# An antibody Fv against a bacterial IS110 family transposase

## The starting interface

The starting design is an antibody Fv that sits on a largely helical surface of a bacterial IS110 family transposase. The target sequence may represent a single domain of that protein.

Target: MIENLKTIPGVSSKTIAAVISECGDLSRFKTPIKFIGYLGLFPTENSSGNSKSTGHLSKRGSSLAKHALYMASVSCLLHNKELKQYYDTKKSQGKSKQEGIIAVARKLATIIYSIFRYNTPYDPSRVFSKS

Starting design: VH: EVQLVQSGAEVKKPGASVKVSCKASGYTIADYIMYWVRQAPGQGLEWIGEISSKFRYTNFNEKFKSRATLTVDTSTSTAYLELSSLRSEDTAVYYCARLGYDDYWGQGTLVTVSS VL: DIQMTQSPSSLSASVGDRVTITCKASQNIGSYLAWFQQKPGKAPKGLIRSAKYLESGVPSRFSGSGSGTDFTLTISSLQPEDFATYYCQQDTIFYVTFGQGTKVEIK

Structure prediction before any mutation:
Amino acid sequence: MIENLKTIPGVSSKTIAAVISECGDLSRFKTPIKFIGYLGLFPTENSSGNSKSTGHLSKRGSSLAKHALYMASVSCLLHNKELKQYYDTKKSQGKSKQEGIIAVARKLATIIYSIFRYNTPYDPSRVFSKS
Amino acid sequence: EVQLVQSGAEVKKPGASVKVSCKASGYTIADYIMYWVRQAPGQGLEWIGEISSKFRYTNFNEKFKSRATLTVDTSTSTAYLELSSLRSEDTAVYYCARLGYDDYWGQGTLVTVSS
Amino acid sequence: DIQMTQSPSSLSASVGDRVTITCKASQNIGSYLAWFQQKPGKAPKGLIRSAKYLESGVPSRFSGSGSGTDFTLTISSLQPEDFATYYCQQDTIFYVTFGQGTKVEIK
């Protein structure tokens, strides 16, 4: 589990620890979208499209995990060529730096959820389109 | 309409600190990175640093990292740059900015450091 | 640290001239380049983002091109309000750097 998460280039043990300590067993989220919503990674907290702050039970704010994922996303722009390419695509579409980093953070959260759920190493072919 | 309104000009002695404010209106300050840039008289633009309060992210030009502090007070929609241990070379106009969509810049704050 | 070098440092031109300003990055920055205009005593104004996309309200006589290390700002027909200093800026996440500026003066 932890060893598989460490296979993501640009993700540190500190990032993994922050996510697991704040979020617990990620299988409690039915979908990656629910996990992303719990983390507060959607564009606006005022939108009905965002998950409500469901962490008010014990994980309210998820601010440690949110911060860790944002910083890991920044790290991935140096160390993970697939996520760098994903960011480059967002920037070529006219997105701001913050919008691009948040998009990477959402993609990274999806990857983390998938690795946790399937107990498999990082496999970019599962997340990124091939043609 | 998006506006960034900065605090007034400051005159400081070497060794002092200055705190420049930047009040944002027309948008949610936490949703965007706030950039800080300065321009010494007759010189070009120099990036100081940036902050995203929502994600507790800051990043600094290494030149300023030990002396600059960036904060955001979301309740007042105000960003702050504090620069300590001022030197005469710090005399400049200081700008806050929201960059990357349509750009929005504050009007600038002149900080003069002189004996 | 990524260095941005603009050419020329200054130029003189007449209304109606085609003006070209170049910006060279010390390493590949993809399309992470913006162009700004600044008039004396004023804050900078964004012109171009992501190398080629005009900011809202920017006249179509302005255009940007390039990727990687070599970028160009072009003013197809210079107008009296275009006499200003122009800066390129890169933002590859970890460092934001500006070019040294290009002053466009009336001939």
């Amino acid at each position: 589990m932890i060893e598989n998460l460490k296979t993501i280039p640009g993700v540190s043990s500190k990032t993994i620890a922050a996510v697991i300590s704040e979020c617990g067993d990620l299988s409690r989220f039915k979908t990656p979208i629910k996990f992303i919503g719990y983390l507060g990674l959607f564009p606006t907290e005022n939108s009905s499209g965002n998950s409500k702050s469901t962490g008010h039970l014990s994980k309210r704010g998820s601010s440690l995990a949110k911060h860790a994922l944002y910083m890991a996303s920044v790290s991935c722009l140096l160390h993970n060529k697939e996520l760098k390419q994903y960011y480059d695509t967002k920037k070529s579409q006219g997105k701001s730096k913050q919008e691009g980093i948040i998009a990477v953070a959402r993609k990274l959260a999806t990857i983390i959820y998938s690795i946790f759920r399937y107990n498999t190493p990082y496999d970019p072919s599962r997340v990124f389109s091939k043609s | 309409e998006v506006q960034l309104v900065q605090s007034g000009a400051e005159v400081k002695k070497p060794g002092a600190s200055v705190k420049v404010s930047c009040k944002a209106s027309g948008y949610t300050i936490a949703d965007y990175i706030m950039y800080w840039v300065r321009q010494a008289p007759g010189q070009g633009l120099e990036w100081i640093g940036e902050i995203s309060s929502k994600f507790r992210y800051t990043n600094f030009n290494e030149k300023f990292k030990s002396r600059a502090t960036l904060t955001v007070d979301t309740s007042t929609s105000t960003a702050y740059l504090e620069l300590s241990s001022l030197r005469s070379e710090d005399t400049a106009v200081y700008y806050c900015a929201r960059l990357g969509y349509d750009d929005y810049w504050g009007q600038g704050t002149l900080v003069t450091v002189s004996s | 640290d990524i260095q941005m070098t603009q050419s020329p440092s200054s130029l003189s031109a007449s209304v109606g001239d085609r003006v070209t300003i170049t910006c060279k990055a010390s390493q590949n920055i993809g399309s992470y380049l913006a162009w700004f205009q600044q008039k004396p005593g004023k804050a900078p104004k964004g012109l171009i983002r992501s190398a080629k996309y005009l900011e809202s309200g920017v006249p179509s006589r302005f255009s940007g091109s390039g990727s990687g290390t070599d970028f160009t700002l072009t003013i197809s027909s210079l107008q009296p309000e275009d006499f200003a200093t122009y800066y390129c800026q890169q933002d590859t996440i970890f460092y934001v750097t500006f070019g040294q500026g290009t002053k466009v003066e009336i001939k």

All structures and binding effects are computational estimates that experiments would have to confirm. Binder residues carry the prefix H: (heavy chain) or L: (light chain) and are numbered sequentially along each chain. Residues without a prefix belong to the target.

The chains meet around K97, which forms salt bridges with H:E50 and L:D91. On the heavy side, H:F55 and H:Y57 rest against the helix bearing Y70, while H:S52 hydrogen-bonds to Q98. On the light side, CDR-L3 covers the nonpolar residues V74, L77 and L78, and CDR-L1 and CDR-L2 follow the stretch from Y87 to S92.

Each variant is made from the running best, initially the starting design, and compared with it. A replacement carries forward only where stated.

## CDR-H1 and CDR-H2

H:Y57→T replaces an aromatic ring that lies against Y70 and M71. The variant is expected to be a weaker binder. Threonine still reaches both residues but probably covers them less fully. Nearby, H:Y35 loses its packing against K97 and H:R56 against H67, although H:I33 gains a backbone hydrogen bond to Q98.

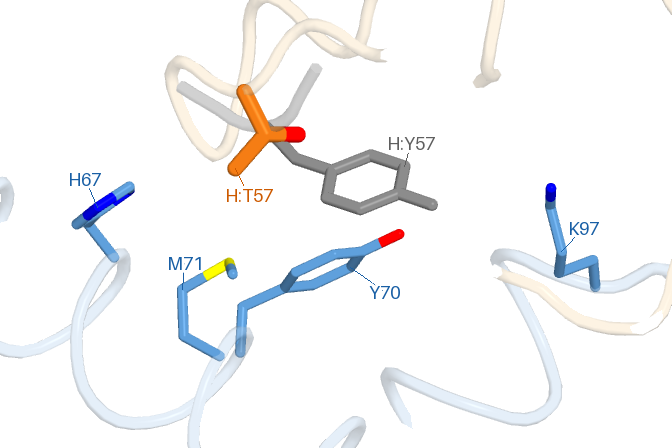
H:Y57→T, with the old side chain in gray, the new one in orange, and target residues H67, Y70, M71 and K97 in blue. Here and below, any dashes link polar atoms that lie close in one sampled model; the text counts only contacts that most of the models share.

H:Y32→H alters a residue that only grazes Q98. Predicted binding stays about the same. Histidine is just as marginal a partner for Q98, which suggests that neither ring contributes much.

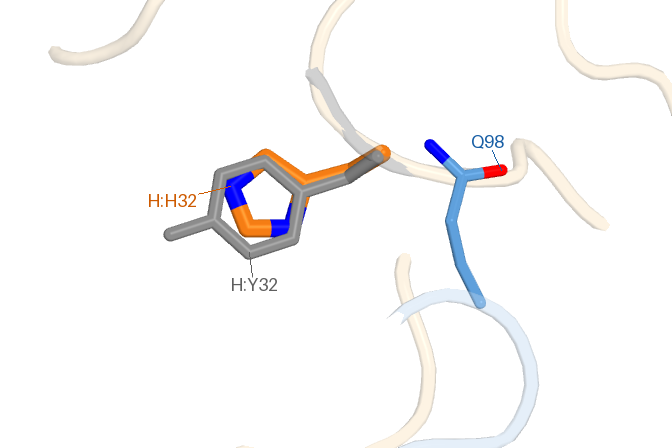
H:Y32→H beside target residue Q98.

In H:R56→S, the outgoing arginine hydrogen-bonds to the S63 backbone and leans on H67. The result is expected to be a comparable binder. Serine keeps the H67 contact without the bond to S63, so the long, charged side chain appears dispensable.

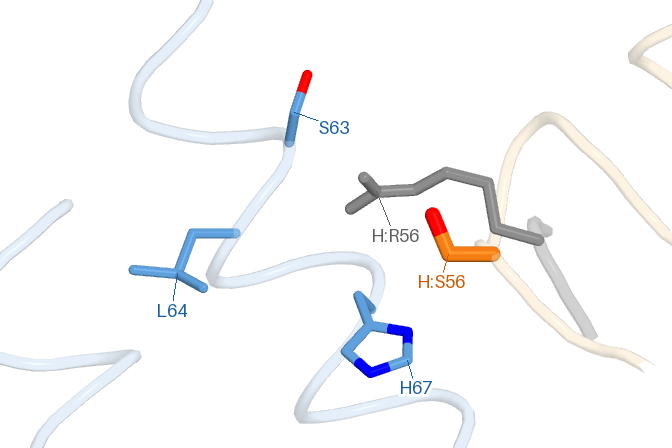
H:R56→S with target residues S63, L64 and H67.

H:Y35→F removes the hydroxyl from a tyrosine that rests against K97. A much weaker binder is expected. The complex cannot be modelled reliably, so the new contacts are unknown. One possibility is that the hydroxyl helps accommodate the charged end of K97 within the interface.

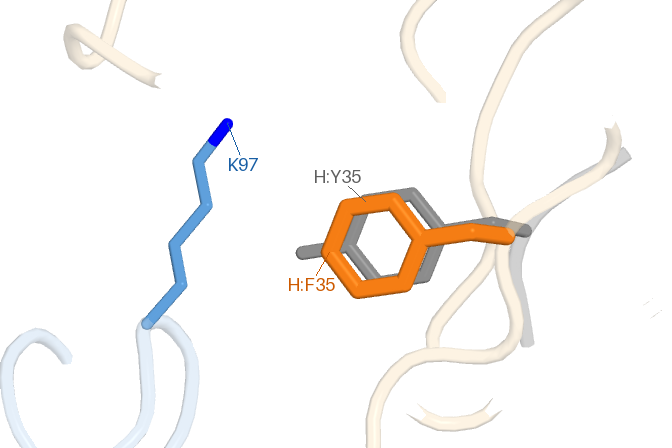
H:Y35→F next to target residue K97.

## CDR-L2 and CDR-L3

L:Y53→F removes the hydroxyl from a tyrosine that touches S92 and hydrogen-bonds to its backbone. This variant is expected to be a stronger binder and becomes the running best. Phenylalanine gives up the bond but lies across S92, Q93 and G94, while H:Y35 loses its packing against K97. Broader ring contact plausibly outweighs a hydrogen bond for which water can compete.

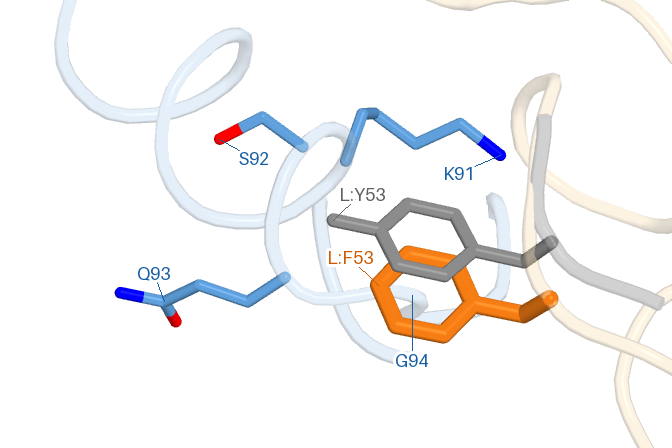
L:Y53→F with target residues K91, S92, Q93 and G94.

L:Y95→S shrinks a residue that has no persistent contact with the target. A stronger binder is expected, and the replacement joins L:Y53→F in the running best. Serine makes no lasting contact either, and the adjacent L:F94 loses touch with V74. The contacts do not explain the gain.

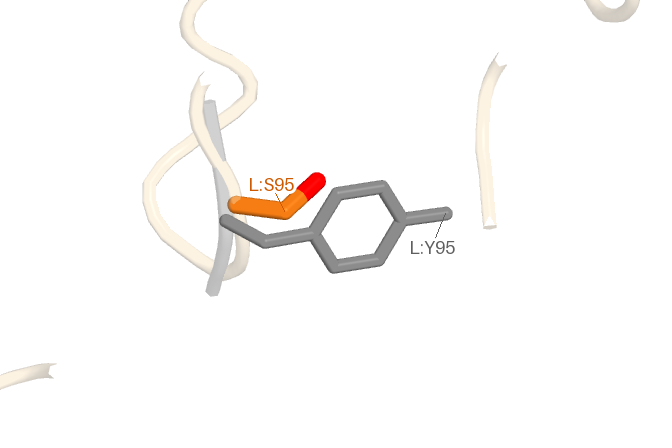
L:Y95→S, with no target residue near enough to be drawn.

## The heavy chain around K66, K97 and Q98

H:K54→I puts a branched, nonpolar side chain in place of a lysine that just reaches K66. The variant is expected to be a much weaker binder. Isoleucine only brushes L57, S58 and K66. Although H:D31 picks up contacts with H56, the H:S52 hydrogen bond to Q98 disappears, along with some packing against K97 and H67. The cost may therefore come from a shift in how CDR-H2 sits.

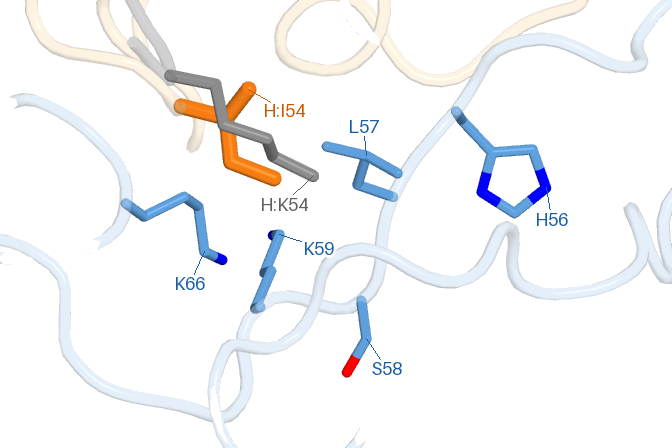
H:K54→I among target residues H56, L57, S58, K59 and K66.

H:D31→N neutralizes an aspartate that, in the running best, scarcely meets Q98. Little change in binding is expected. Asparagine forms a backbone hydrogen bond to Q98, but neither this bond nor the lost charge seems to matter much.

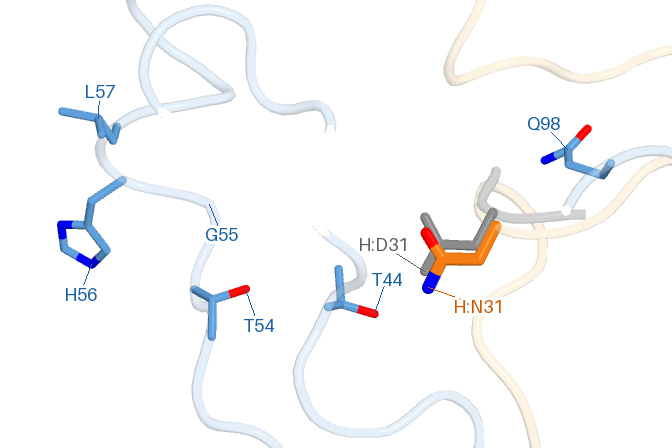
H:D31→N with target residues including T44, H56 and Q98.

H:E50→D shortens the glutamate that forms a salt bridge with K97. Here the expectation is a much weaker binder. Aspartate carries the same charge but hardly reaches the lysine, and the bridge is lost. The pairing appears to depend on the extra methylene of glutamate to position the carboxylate.

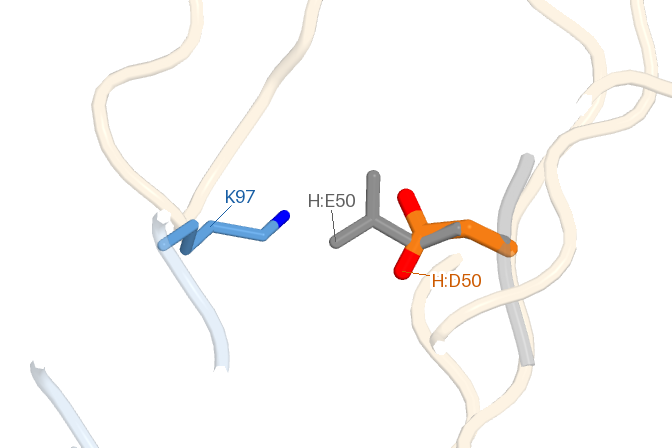
H:E50→D beside target residue K97.

H:D31→F exchanges the aspartate at the fringe of Q98 for a large aromatic residue. The variant is expected to bind about as well as the running best. The ring meets E45 and the backbone bonds to Q98, but H:K54 now lies close to the similarly charged K66. These effects may cancel, or, given the asparagine result, the position may simply be permissive.

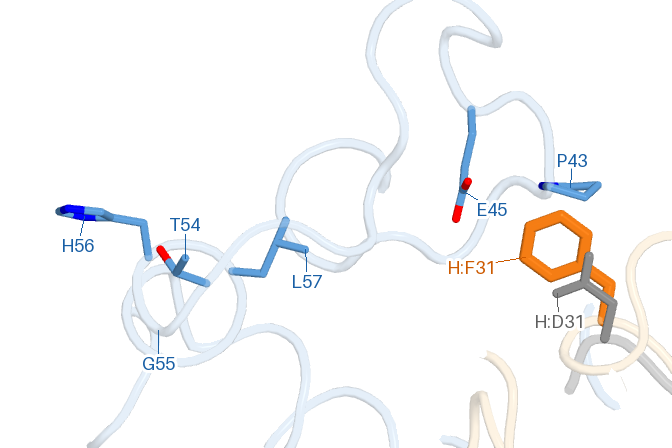
H:D31→F with target residues including P43, E45 and H56.

H:I33→V trims a carbon from an isoleucine that contacts both K97 and Q98. This is expected to give a weaker binder. Valine stays against Q98 and bonds to it through the backbone, but no longer reaches K97. The smaller side chain probably fills this space less well.

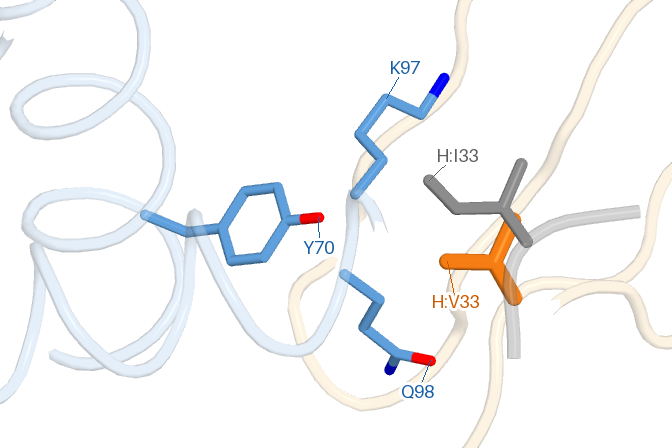
H:I33→V near target residues Y70, K97 and Q98.

H:F55→N replaces a phenylalanine whose ring nestles among K66, Y70 and I102 and whose backbone bonds to H67. The variant is expected to be a far weaker binder. No dependable model of the complex emerges, but a small polar amide is presumably a poor substitute for a ring in these largely nonpolar surroundings.

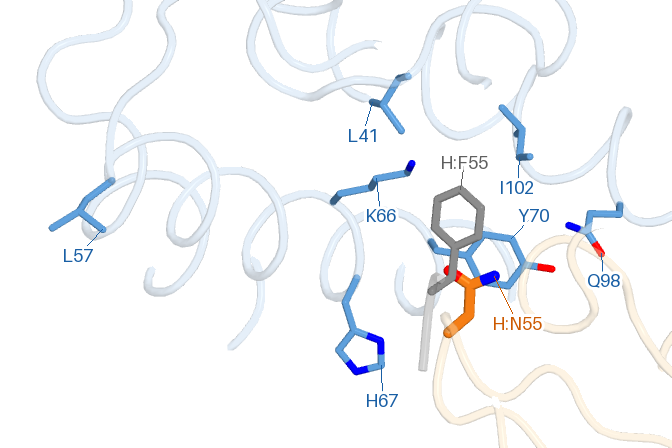
H:F55→N with target residues including K66, H67, Y70 and I102.

## CDR-L3 and the heavy loops around K97

L:I93→V shortens an isoleucine in contact with V74, L77, Y87 and K97. The result is expected to be a stronger binder and is adopted as the running best. Valine keeps those partners and adds I101, while L:F94 gains V74 and L77. Across the interface, H:I33 loses contact with K97. The smaller residue may let CDR-L3 settle more closely onto the nonpolar patch.

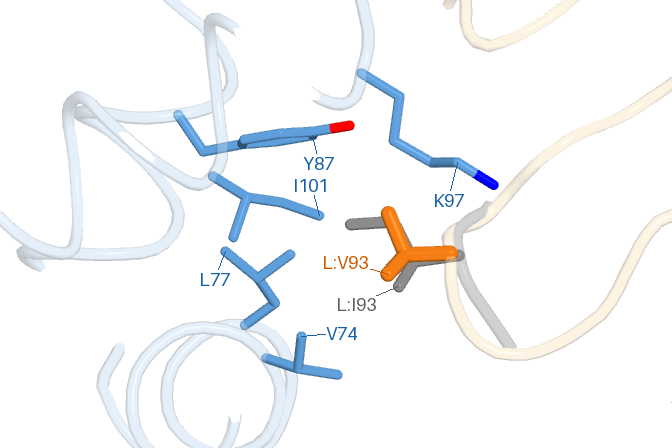
L:I93→V among target residues V74, L77, Y87, K97 and I101.

H:I33→M introduces a flexible side chain where isoleucine now rests on Q98 alone. A binder of similar strength is expected. Methionine makes only glancing contact with Y70, K97 and Q98. Taken with the valine result, this suggests that sufficient bulk matters more here than any particular contact, although the two variants have different backgrounds.

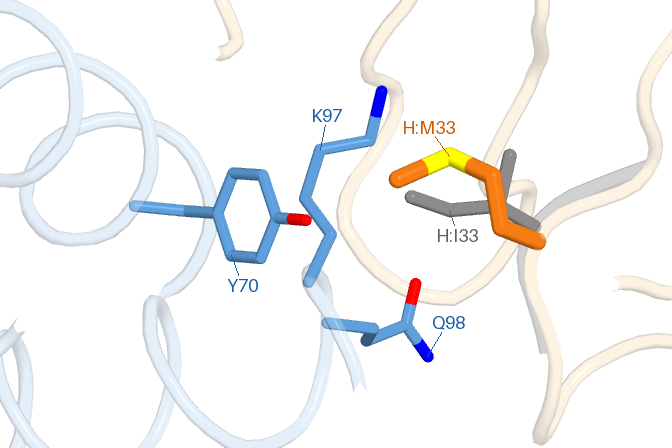
H:I33→M near target residues Y70, K97 and Q98.

L:F94→R substitutes a charged side chain for the ring covering V74, L77 and L78. The variant is expected to be a weaker binder. Arginine retains only a faint contact with L78, probably because its guanidinium group is better satisfied in water than against valine and leucine.

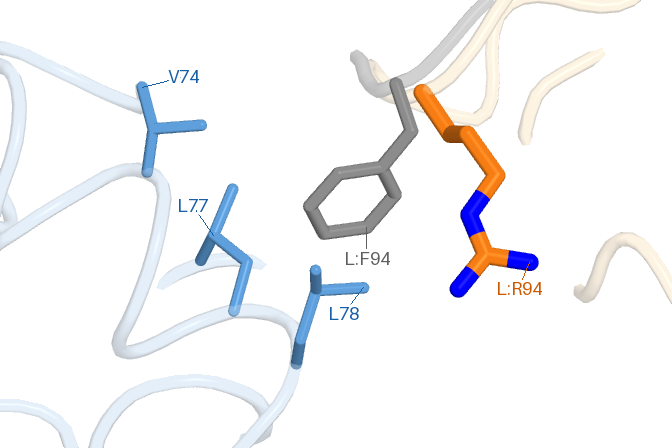
L:F94→R with target residues V74, L77 and L78.

H:Y101→S removes a CDR-H3 tyrosine that hydrogen-bonds to S96 and lies against S96 and E99. Expected binding is essentially unchanged. Serine is almost out of reach of both residues, and L:F94 slips off V74, so the tyrosine's contacts seem to bring little net benefit.

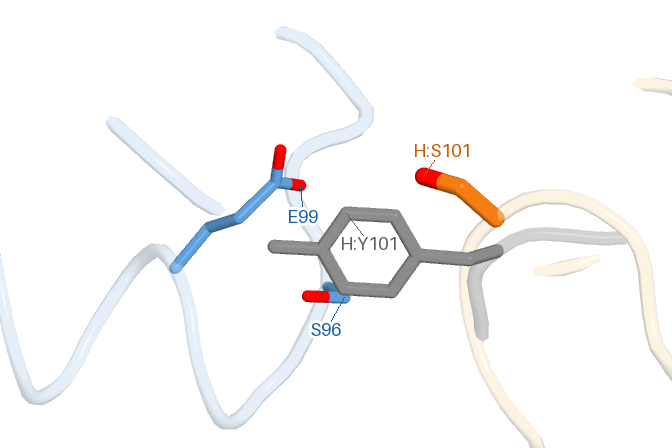
H:Y101→S beside target residues S96 and E99.

## The whole interface

The best design overall combines L:Y53→F/L:I93→V/L:Y95→S with the original heavy chain. It is expected to be a much stronger binder than the starting design, and its interface is modelled with confidence. K97 keeps its salt bridges and also hydrogen-bonds to H:Y35, while the framework residue L:R49 bonds to the G94 backbone.

Final design: VH: EVQLVQSGAEVKKPGASVKVSCKASGYTIADYIMYWVRQAPGQGLEWIGEISSKFRYTNFNEKFKSRATLTVDTSTSTAYLELSSLRSEDTAVYYCARLGYDDYWGQGTLVTVSS VL: DIQMTQSPSSLSASVGDRVTITCKASQNIGSYLAWFQQKPGKAPKGLIRSAKFLESGVPSRFSGSGSGTDFTLTISSLQPEDFATYYCQQDTVFSVTFGQGTKVEIK

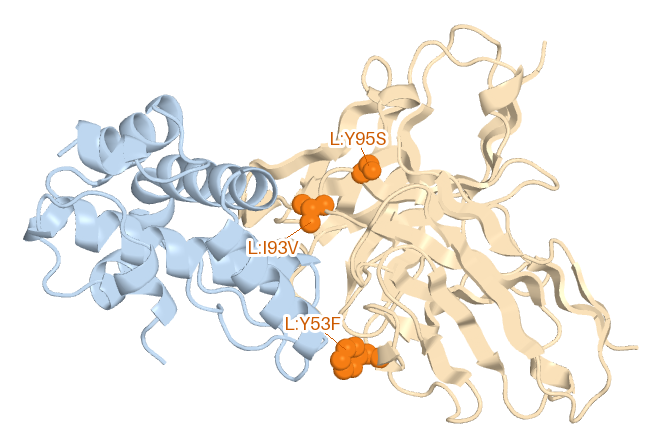
The final complex, with the target in pale blue, the binder in pale orange, and side chains that differ from the start as orange spheres.

## What the target wants from a binder

The predictions favor a precise polar setting for K97: a glutamate long enough to reach it at H:50 and a tyrosine with its hydroxyl at H:35. L:D91 also pairs with this lysine, though no variant tests it. On either side, the predictions favor nonpolar coverage, with aromatic rings at H:55 and H:57 around Y70, and a compact valine at L:93 beside phenylalanine at L:94 over V74, L77 and L78. They also prefer phenylalanine at L:53, a side chain about the size of isoleucine at H:33 and, for unclear reasons, serine at L:95.

Positions H:31, H:32, H:56 and H:101 tolerate the replacements tried, without predicted gain. The predictions argue against shortening H:E50 or H:I33, removing the H:Y35 hydroxyl, exchanging the CDR-H2 rings for small polar residues, or placing isoleucine at H:54 or arginine at L:94.